The target was a putative pyridoxamine 5'-phosphate oxidase domain-containing protein from Campylobacterales.

Target sequence: MDQKILNFIAKNHLLTFSVRDEDEGVYIANCYYALDEKDYCLLIKSALDSKHIKLATQNPHIGISITKDSKKLILIKGVQIKALFKQATNEQKSLYYSQFPFAKLASGEIFALELLWIKYTDNGLLLSEKLIYQKEK

Starting minibinder sequence: SDEDVPEYSEEELRKMSKEELIELFRKHYRKYMGKDAGKYDEELKGFTHEEMFIVVKQIQEFGEPFFYYY

Computed backbone of the complex, before any changes:
Amino acid sequence: MDQKILNFIAKNHLLTFSVRDEDEGVYIANCYYALDEKDYCLLIKSALDSKHIKLATQNPHIGISITKDSKKLILIKGVQIKALFKQATNEQKSLYYSQFPFAKLASGEIFALELLWIKYTDNGLLLSEKLIYQKEK
Amino acid sequence: SDEDVPEYSEEELRKMSKEELIELFRKHYRKYMGKDAGKYDEELKGFTHEEMFIVVKQIQEFGEPFFYYY
């Protein structure tokens, strides 16, 4: 994965999670995340009974957006992600709590969002830049 | 409370004891949440110095200690 993509994801803390909502189109939730650079996953904590977790358990192919917004278009950066919703390993749970120790005191479970495809857009001063990551099948 | 709680640099926070970090966290928590952090007292005592350093750094940066759902 290109270091520019990893740096952007590592510098941010909030993702938008999108998932199939059967006959009702798409359901969206916002989640804080930790980056797992070893296995290329985003780690989230959510309640098992939340709608986005229930829907992702039924259909694990999800969309993710992470955006650094600005009124100045040349400062806008973001990623569009195709991910696979998975149970977190014990190592991933430990990684999440090492980054967010206070989260240990809240209810919920850790889940992993395996990064399958990423489009990174950077509208820098001189040149708009787009980078693609694709996990090998 | 409307009290200003001092914010410290990362270097300054690393020099604090765990007990000083816990007290600083309680001040920030009261400021941002409008209530006492007392229900977490036993759990916070069980945190390591590194964990308390991270928690205080985060509440200074984000103004609230909850990071799993927005």

All structures and binding effects described here were inferred by computation, not observed in experiments.

## Variant 1

Glu51Ala/Phe62Trp/Tyr68Trp was made in the starting binder. Glu51, in helix 4, lay against the target's Pro101 and formed a salt bridge with its Lys104. Phe62, in the same helix, touched the target's His13, and Tyr68, in the C-terminal tail, touched its Ala106.

The variant ranked far worse and was dropped. Ala51 kept Pro101 but had no charge to pair with Lys104. Trp62 added the target's Phe100, while Trp68 found no stable partner, and the binder's Phe47, Phe67 and Tyr70 each lost some contact. The missing salt bridge and the bulkier rings may both have contributed.

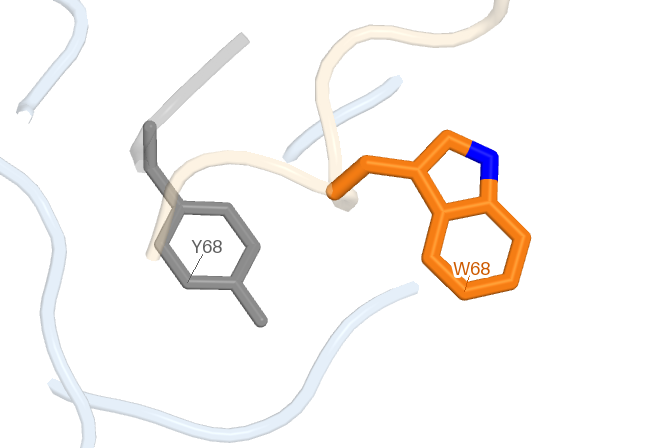
Tyr68Trp, with the old side chain gray and the new one orange; target residues, blue in these close-ups, are too distant to appear here. Only one of the repeated predictions is pictured each time, with dashes for its possible hydrogen bonds; a bond that most other predictions lack is treated as absent in the text.

## Variant 2

Arg30Leu/Phe66His changed a helix 2 arginine that had no lasting contact with the target and a tail phenylalanine that rested on the target's Phe102.

This pair ranked better than the start and became the best design so far. Leu30 stayed off the interface, and His66 only grazed the target's Tyr32. The tail rearranged: Tyr69 now lay against the target's Leu14, Asn30 and Tyr32 in place of Tyr70. Leucine may have suited the helix, or histidine the new arrangement, but the contacts did not explain the gain.

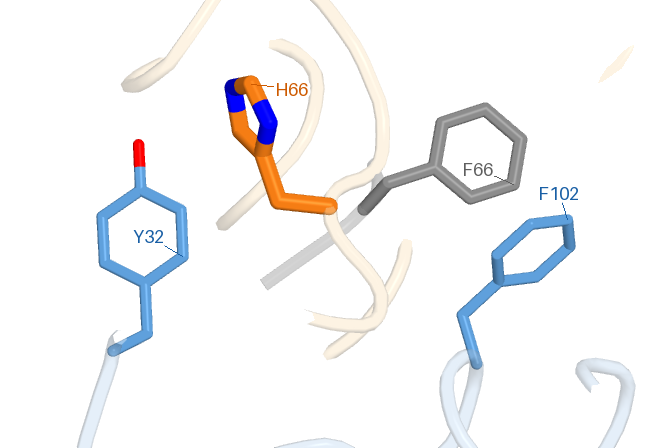
Phe66His beside the target's Tyr32 and Phe102.

## Variant 3

Tyr29Thr/Phe47Glu replaced two aromatics. Tyr29, in helix 2, brushed the target's Phe102, while Phe47, in the loop between helices 3 and 4, nestled against the target's Pro101, Phe102, Lys104 and Leu105.

The mutations were predicted to be very harmful, and no reliable complex emerged. Glutamate could in principle pair with Lys104, but a charge is probably a poor substitute for a ring on this largely nonpolar patch. Shrinking Tyr29 may also have weakened the binder's fold.

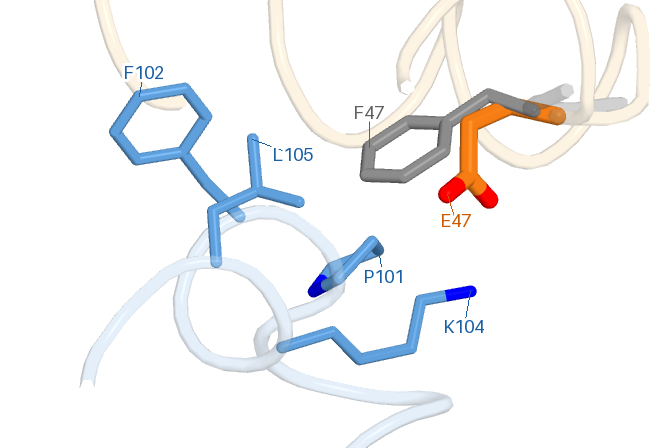
Phe47Glu with the target's Pro101, Phe102, Lys104 and Leu105.

## Variant 4

Phe47Leu/Tyr69Phe kept both positions hydrophobic. Phe47 had spanned the target's Pro101, Phe102, Lys104 and Leu105, and Tyr69 had covered its Leu14, Asn30 and Tyr32.

The result ranked far below the best design so far. Leu47 reached only Leu105, suggesting that it lacked the breadth of a ring. Phe69 moved to the target's Ser46 and Ala106, while the binder's Tyr70 picked up Asn30. Either change could have been costly.

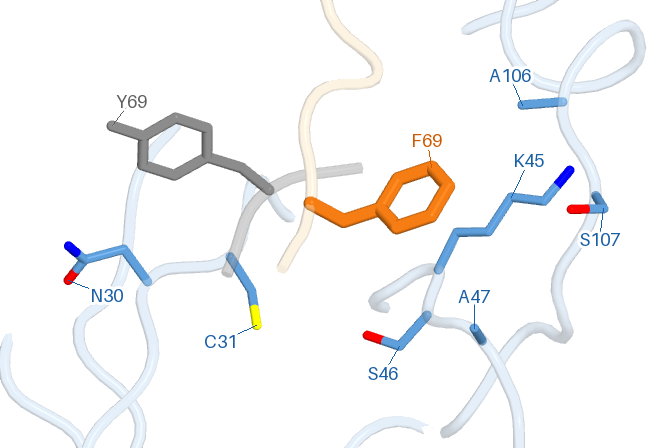
Tyr69Phe near the target's Asn30, Ser46 and Ala106.

## Variant 5

Phe25Tyr/Glu51Gln added a hydroxyl to a helix 2 ring that touched the target's Phe102, and neutralized the glutamate that met its Pro101 and Lys104.

A large drop in rank followed, with the binder's placement left uncertain. Glutamine resembles glutamate in shape but cannot form a salt bridge, and the new hydroxyl may have been buried without a partner.

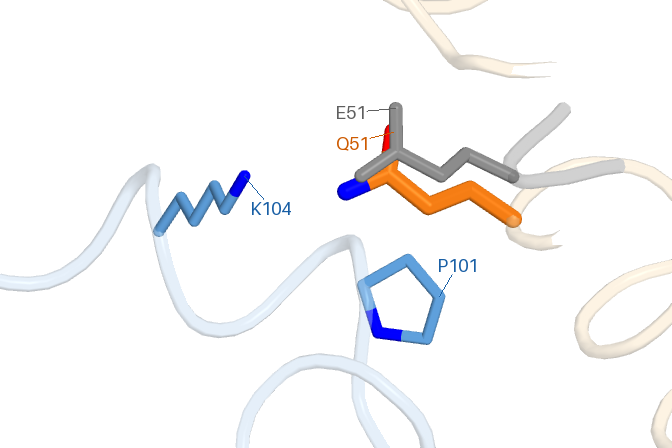
Glu51Gln beside the target's Pro101 and Lys104.

## Variant 6

Glu51Asp/Tyr69Ile shortened the acid paired with the target's Lys104 and removed the ring lying over its Leu14, Asn30 and Tyr32.

This combination was predicted to be strongly harmful. Asp51 retained both the salt bridge and its contact with the target's Pro101, but Ile69 no longer reached Leu14, and the binder's Leu44 came away from the target's Phe102. Keeping the charge pair was not enough, perhaps because the surrounding packing had thinned.

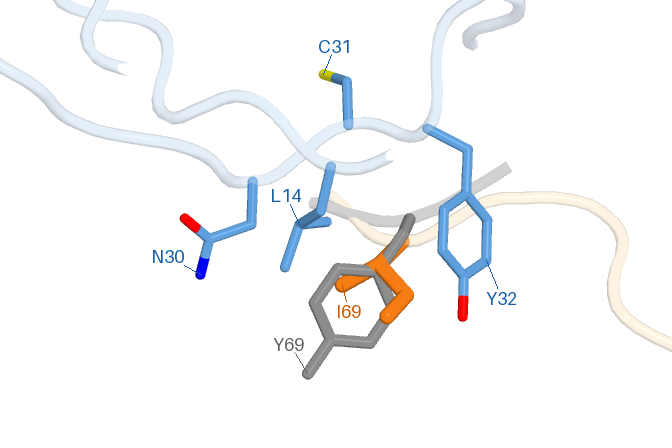
Tyr69Ile with the target's Leu14, Asn30, Cys31 and Tyr32.

## Variant 7

Val55Leu/Pro65Phe enlarged two neighbors of the target's Phe102. Val55, in helix 4, also touched the target's Pro101, and Pro65 sat near the start of the tail.

The variant ranked much worse, and the modelling settled on no dependable binding position. Larger side chains may have crowded the space around Phe102, and losing proline's rigidity may have loosened the tail.

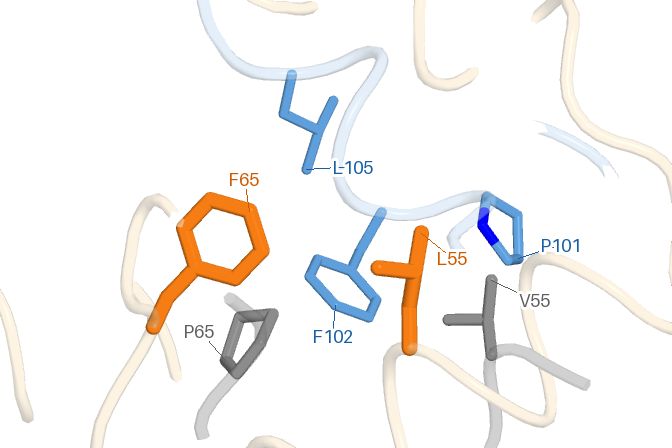
Val55Leu/Pro65Phe near the target's Pro101, Phe102 and Leu105.

## Variant 8

In Glu43Leu/Phe67Met, the helix 3 glutamate had leaned on the target's Leu105, and the tail phenylalanine had only marginal contact with its Tyr96.

Together these were predicted to do great harm, leaving the complex poorly defined. The earlier contacts offered little explanation, since leucine would seem a natural partner for Leu105. Glu43 may have helped by presenting its carbon chain to the target and its charge to water.

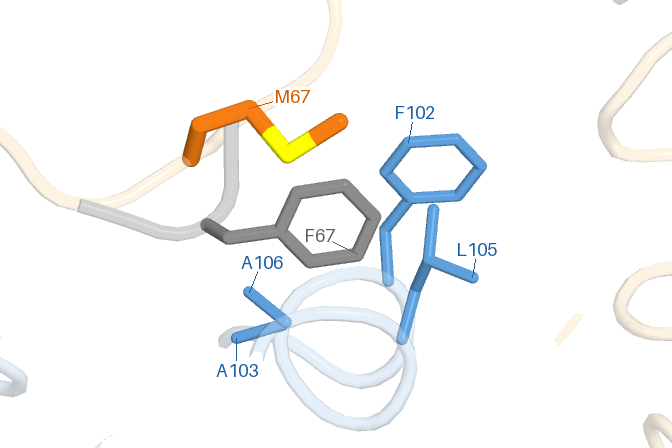
Phe67Met near the target's Phe102, Leu105 and Ala106.

## Variant 9

Phe47Thr/Ile54Thr/Tyr68Trp altered the ring spanning the target's Pro101, Phe102, Lys104 and Leu105, along with a helix 4 isoleucine that also touched Pro101. Tyr68 had skimmed the target's Tyr32, Lys45 and Ser107.

The design ranked far worse and could not be placed convincingly on the target. The small, polar threonines probably stripped away much of the nonpolar cover around Pro101, though Trp68 may have shared the blame.

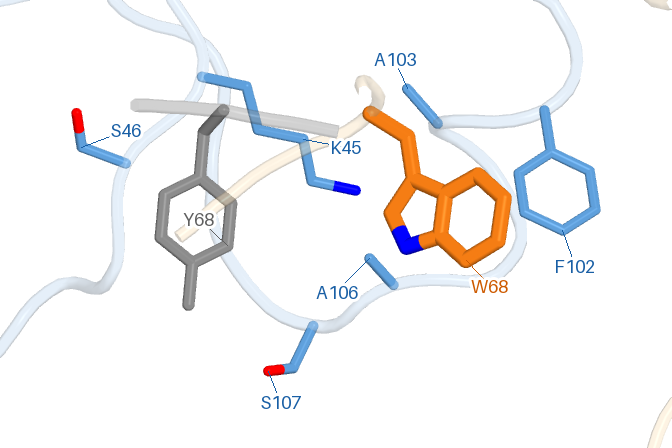
Tyr68Trp with nearby target residues, including Lys45, Ala106 and Ser107.

## Variant 10

Leu44Tyr/His66Asn changed a helix 3 leucine that lay against the target's Phe102 and the tail histidine that grazed its Tyr32.

The predicted effect was very harmful. Yet Tyr44 kept Phe102 and added the target's Leu105, and Asn66 lightly touched Tyr32 and Phe102. These contacts did not account for the decline, a reminder that touching more of a target need not improve a design.

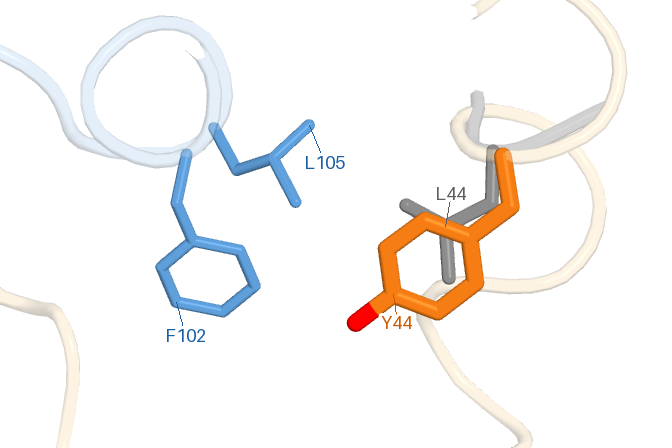
Leu44Tyr beside the target's Phe102 and Leu105.

## Variant 11

Phe47Tyr/Ile54Arg put a hydroxyl on the ring facing the target's Pro101, Phe102, Lys104 and Leu105, and a positive charge in place of the isoleucine next to Pro101.

This variant fell far down the ranking, with no trustworthy model of the complex. Both mutations brought polar groups to a nonpolar contact, and Arg54 may also have repelled Lys104. Whether tyrosine alone would be tolerated remained unknown.

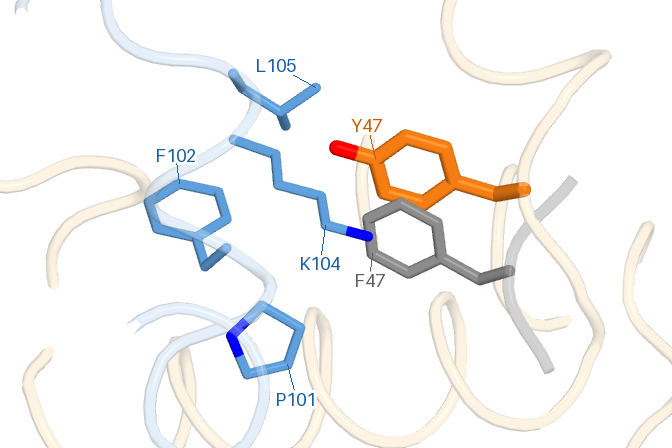
Phe47Tyr with the target's Pro101, Phe102, Lys104 and Leu105.

## Variant 12

Glu51Ala/Gln58Pro/Tyr69Phe removed the salt bridge to the target's Lys104 and the helix 4 glutamine that hydrogen-bonded to the backbone of its Gln99. It also took the hydroxyl from the ring over the target's Leu14, Asn30 and Tyr32.

The set was predicted to be severely harmful, and its binding arrangement was unresolved. Besides the loss of polar anchors, a proline within helix 4 probably distorted the helix itself.

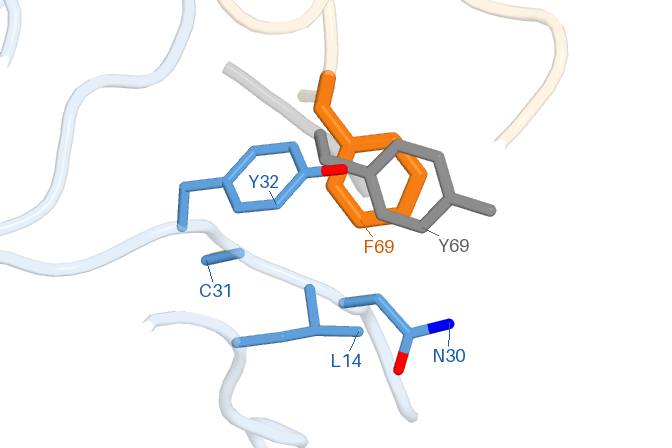
Tyr69Phe near the target's Leu14, Asn30, Cys31 and Tyr32.

## Variant 13

Tyr40Lys/Glu43Gln/Leu44Val remodelled one face of helix 3. Tyr40 had touched the target's Phe102 and Leu105, Glu43 its Leu105, and Leu44 its Phe102.

The variant ranked worse and was set aside. Each new side chain kept its predecessor's partners, and the binder's Gln58 gained the target's Phe100. Lysine and valine may simply have offered less nonpolar surface to the same neighbors.

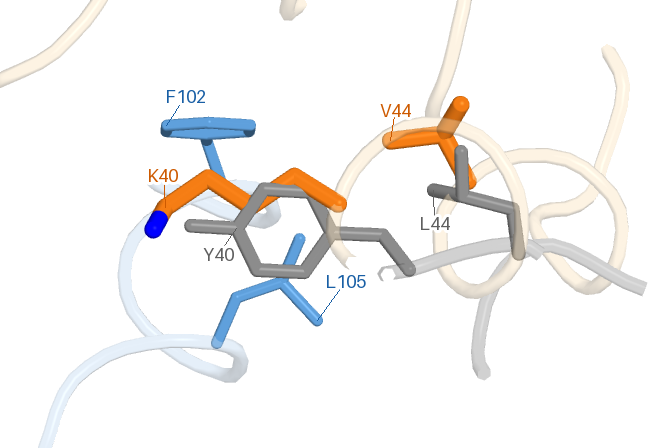
Tyr40Lys/Leu44Val beside the target's Phe102 and Leu105.

## Variant 14

Tyr40Trp/Pro65Lys/Phe67Leu enlarged the ring against the target's Phe102 and Leu105, replaced the proline that also met Phe102, and changed the phenylalanine that brushed its Tyr96.

These mutations were predicted to be harmful. Trp40 kept both partners, Lys65 turned to the target's Tyr32, and Leu67 moved onto Phe102, which the binder's Leu44 no longer reached. The reshuffled enclosure of Phe102 was possibly a poorer fit.

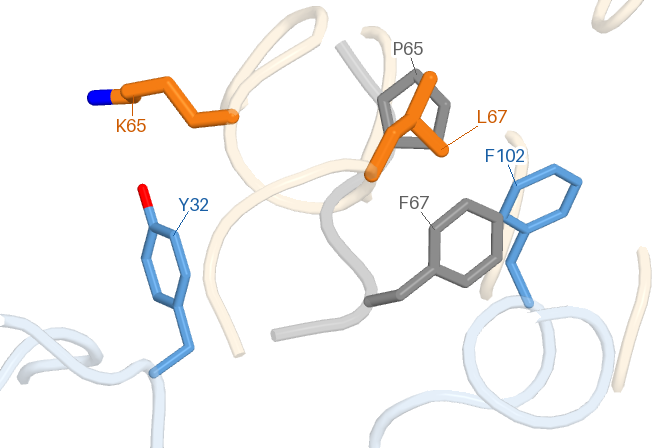
Pro65Lys/Phe67Leu near the target's Tyr32 and Phe102.

## Variant 15

Phe25Tyr/Ile54Leu/Tyr69Ile involved Phe25, which touched the target's Phe102, Ile54, which touched its Pro101, and Tyr69, which covered its Leu14, Asn30 and Tyr32.

The design ranked far worse, and its position on the target was uncertain. Phe25Tyr and Tyr69Ile had each appeared in an earlier poor variant, which made them suspects, although neither had been tested alone.

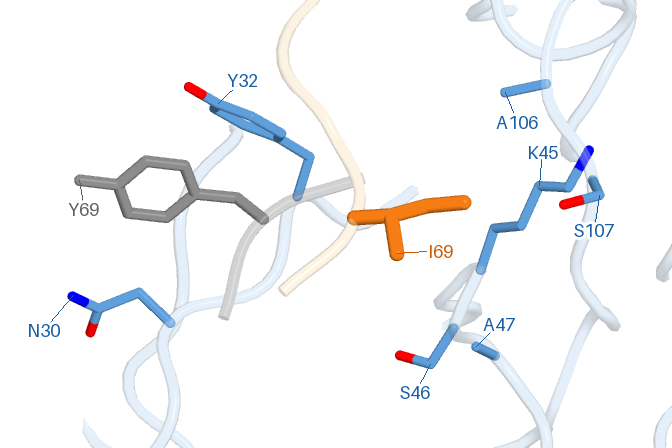
Tyr69Ile with nearby target residues, including Asn30, Tyr32 and Ser46.

## Variant 16

Glu23Asp/Tyr68Lys/Tyr70Phe combined a helix 2 mutation away from the interface with two in the tail. Tyr68 had skimmed the target's Tyr32, Lys45 and Ser107. Tyr70 had touched the target's Ser50 and made a backbone-to-backbone hydrogen bond with its Asn30.

The combination was predicted to be helpful, and it became the best design so far. Asp23 remained off the interface, and Lys68 only brushed Tyr32. Phe70 kept the backbone bond, added further hydrogen bonding to Asn30, and settled against the target's Leu14, Asn30 and Tyr32. The binder's Tyr69 gained the target's Ser46, Ala47 and Ser50. The likely benefit was a better seated tail, with a nonpolar ring beside Leu14 and tyrosine in more polar surroundings, but no single mutation could be credited.

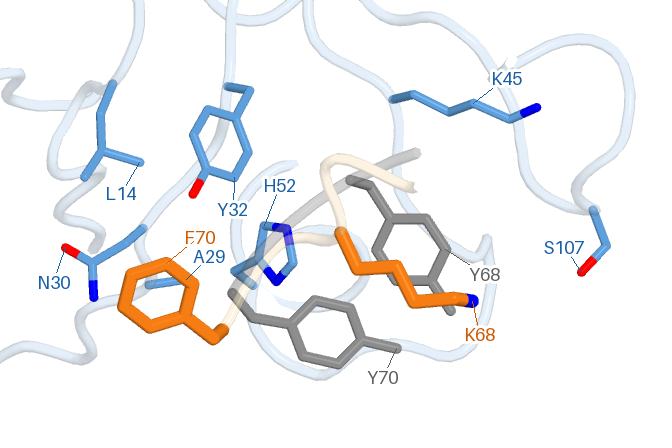
Tyr68Lys/Tyr70Phe with nearby target residues, including Leu14, Asn30 and Tyr32.

## Variant 17

Tyr40Phe/Glu51Asp/Val55Thr was built on this new design. Tyr40 had met the target's Phe102 and Leu105, Glu51 its Pro101 and Lys104, and Val55 its Pro101 and Phe102.

Despite their conservative look, the mutations ranked far worse. The binder shifted, and although Asp51 kept the salt bridge, Thr55 lost Pro101 while Phe40, Leu44 and Pro65 all lost Phe102. A few contacts formed elsewhere, but the loosened hold on Phe102 probably outweighed them.

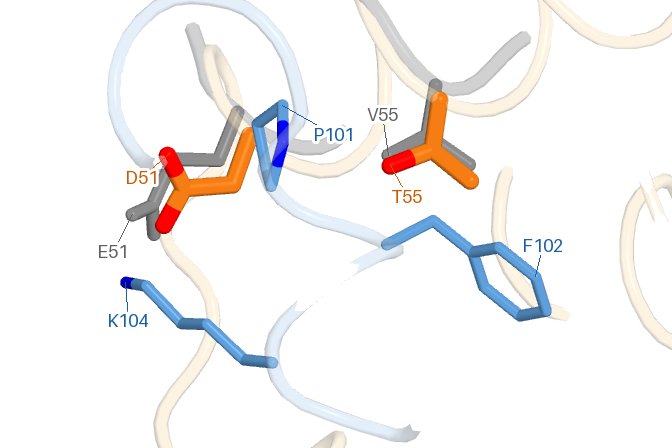
Glu51Asp/Val55Thr beside the target's Pro101, Phe102 and Lys104.

## Variant 18

Tyr40Phe/Glu51Asp/Phe62Met again changed the tyrosine against the target's Phe102 and Leu105 and the glutamate paired with its Lys104. This time Val55 stayed, and the ring touching the target's His13 was replaced.

The variant ranked below the best design so far. The binder again shifted with its salt bridge intact, and Met62 made no steady contact. Phe40, Leu44, Phe47 and Pro65 all left Phe102, although the binder's Phe67 reached it. The repeated shift suggested that Tyr40's hydroxyl or Glu51's length helped position the binder.

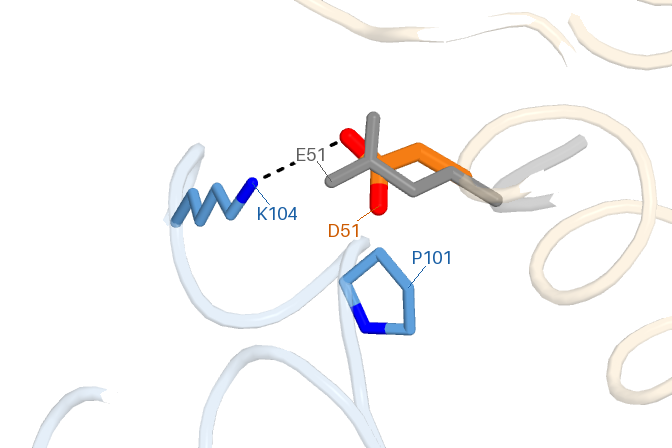
Glu51Asp beside the target's Pro101 and Lys104.

## Variant 19

Tyr40Phe/Gln58Glu/Tyr69Phe removed hydroxyls from Tyr40, next to the target's Phe102 and Leu105, and from Tyr69, now among its Cys31, Ser46, Ala47, Ser50 and His52. It also placed a charge on the side chain that hydrogen-bonded to the backbone of the target's Gln99.

The outcome was predicted to be very harmful, with no credible docked arrangement. Unlike glutamine, charged glutamate cannot donate a hydrogen bond to a backbone carbonyl, which may have mattered alongside the missing hydroxyls.

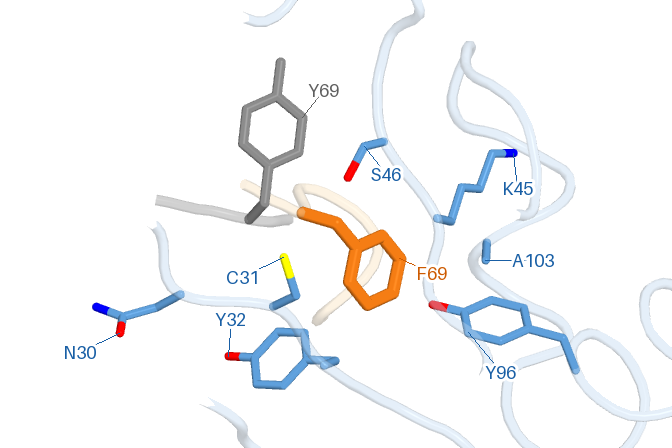
Tyr69Phe with nearby target residues, including Cys31, Lys45 and Ser46.

## The final design and what the target favored

Variant 16 was the best design overall, carrying Glu23Asp/Arg30Leu/Phe66His/Tyr68Lys/Tyr70Phe. It ranked far better than the start and had a confidently predicted interface, in which His66 rested on the target's Phe102 and Phe67 on its Tyr32 and Phe100.

Final sequence: SDEDVPEYSEEELRKMSKEELIDLFRKHYLKYMGKDAGKYDEELKGFTHEEMFIVVKQIQEFGEPHFKYF

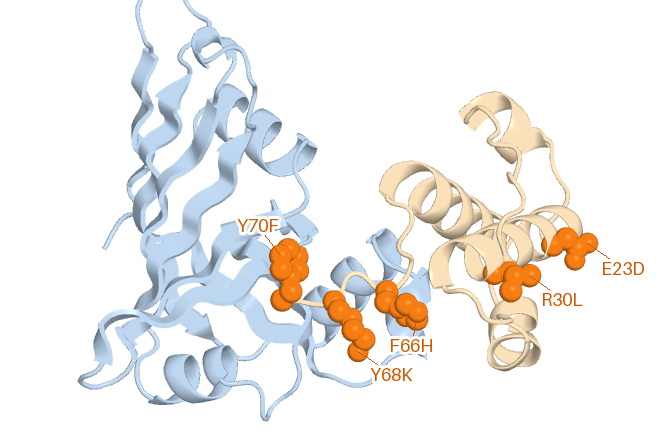
The final complex, with the target pale blue, the binder pale orange and side chains that differ from the start as orange spheres.

Because mutations were always combined, preferences at individual positions remained inferences. The predictions favored a close, largely nonpolar enclosure of the target's Pro101, Phe102 and Leu105. The binder supplied it with aromatic rings at Phe25, Tyr40 and Phe47, aliphatic side chains at Leu44, Ile54 and Val55, and the rigid Pro65. At the edge, they favored a full-length glutamate at position 51 for the target's Lys104, glutamine at 58 for the backbone of its Gln99, and phenylalanine at 62 beside its His13.

The tail offered more room for change. There the predictions favored tyrosine at 69 beside the target's Ser46 and Ser50, and phenylalanine at 70 against its Leu14 and Tyr32, with backbone hydrogen bonding to its Asn30. Positions 66 and 68 accepted polar side chains in histidine and lysine.

The predictions argued against shrinking Phe47, adding polar groups or extra bulk around the target's Pro101 and Phe102, neutralizing or shortening Glu51, putting proline in helix 4, and replacing Tyr40 or Tyr69, even with phenylalanine.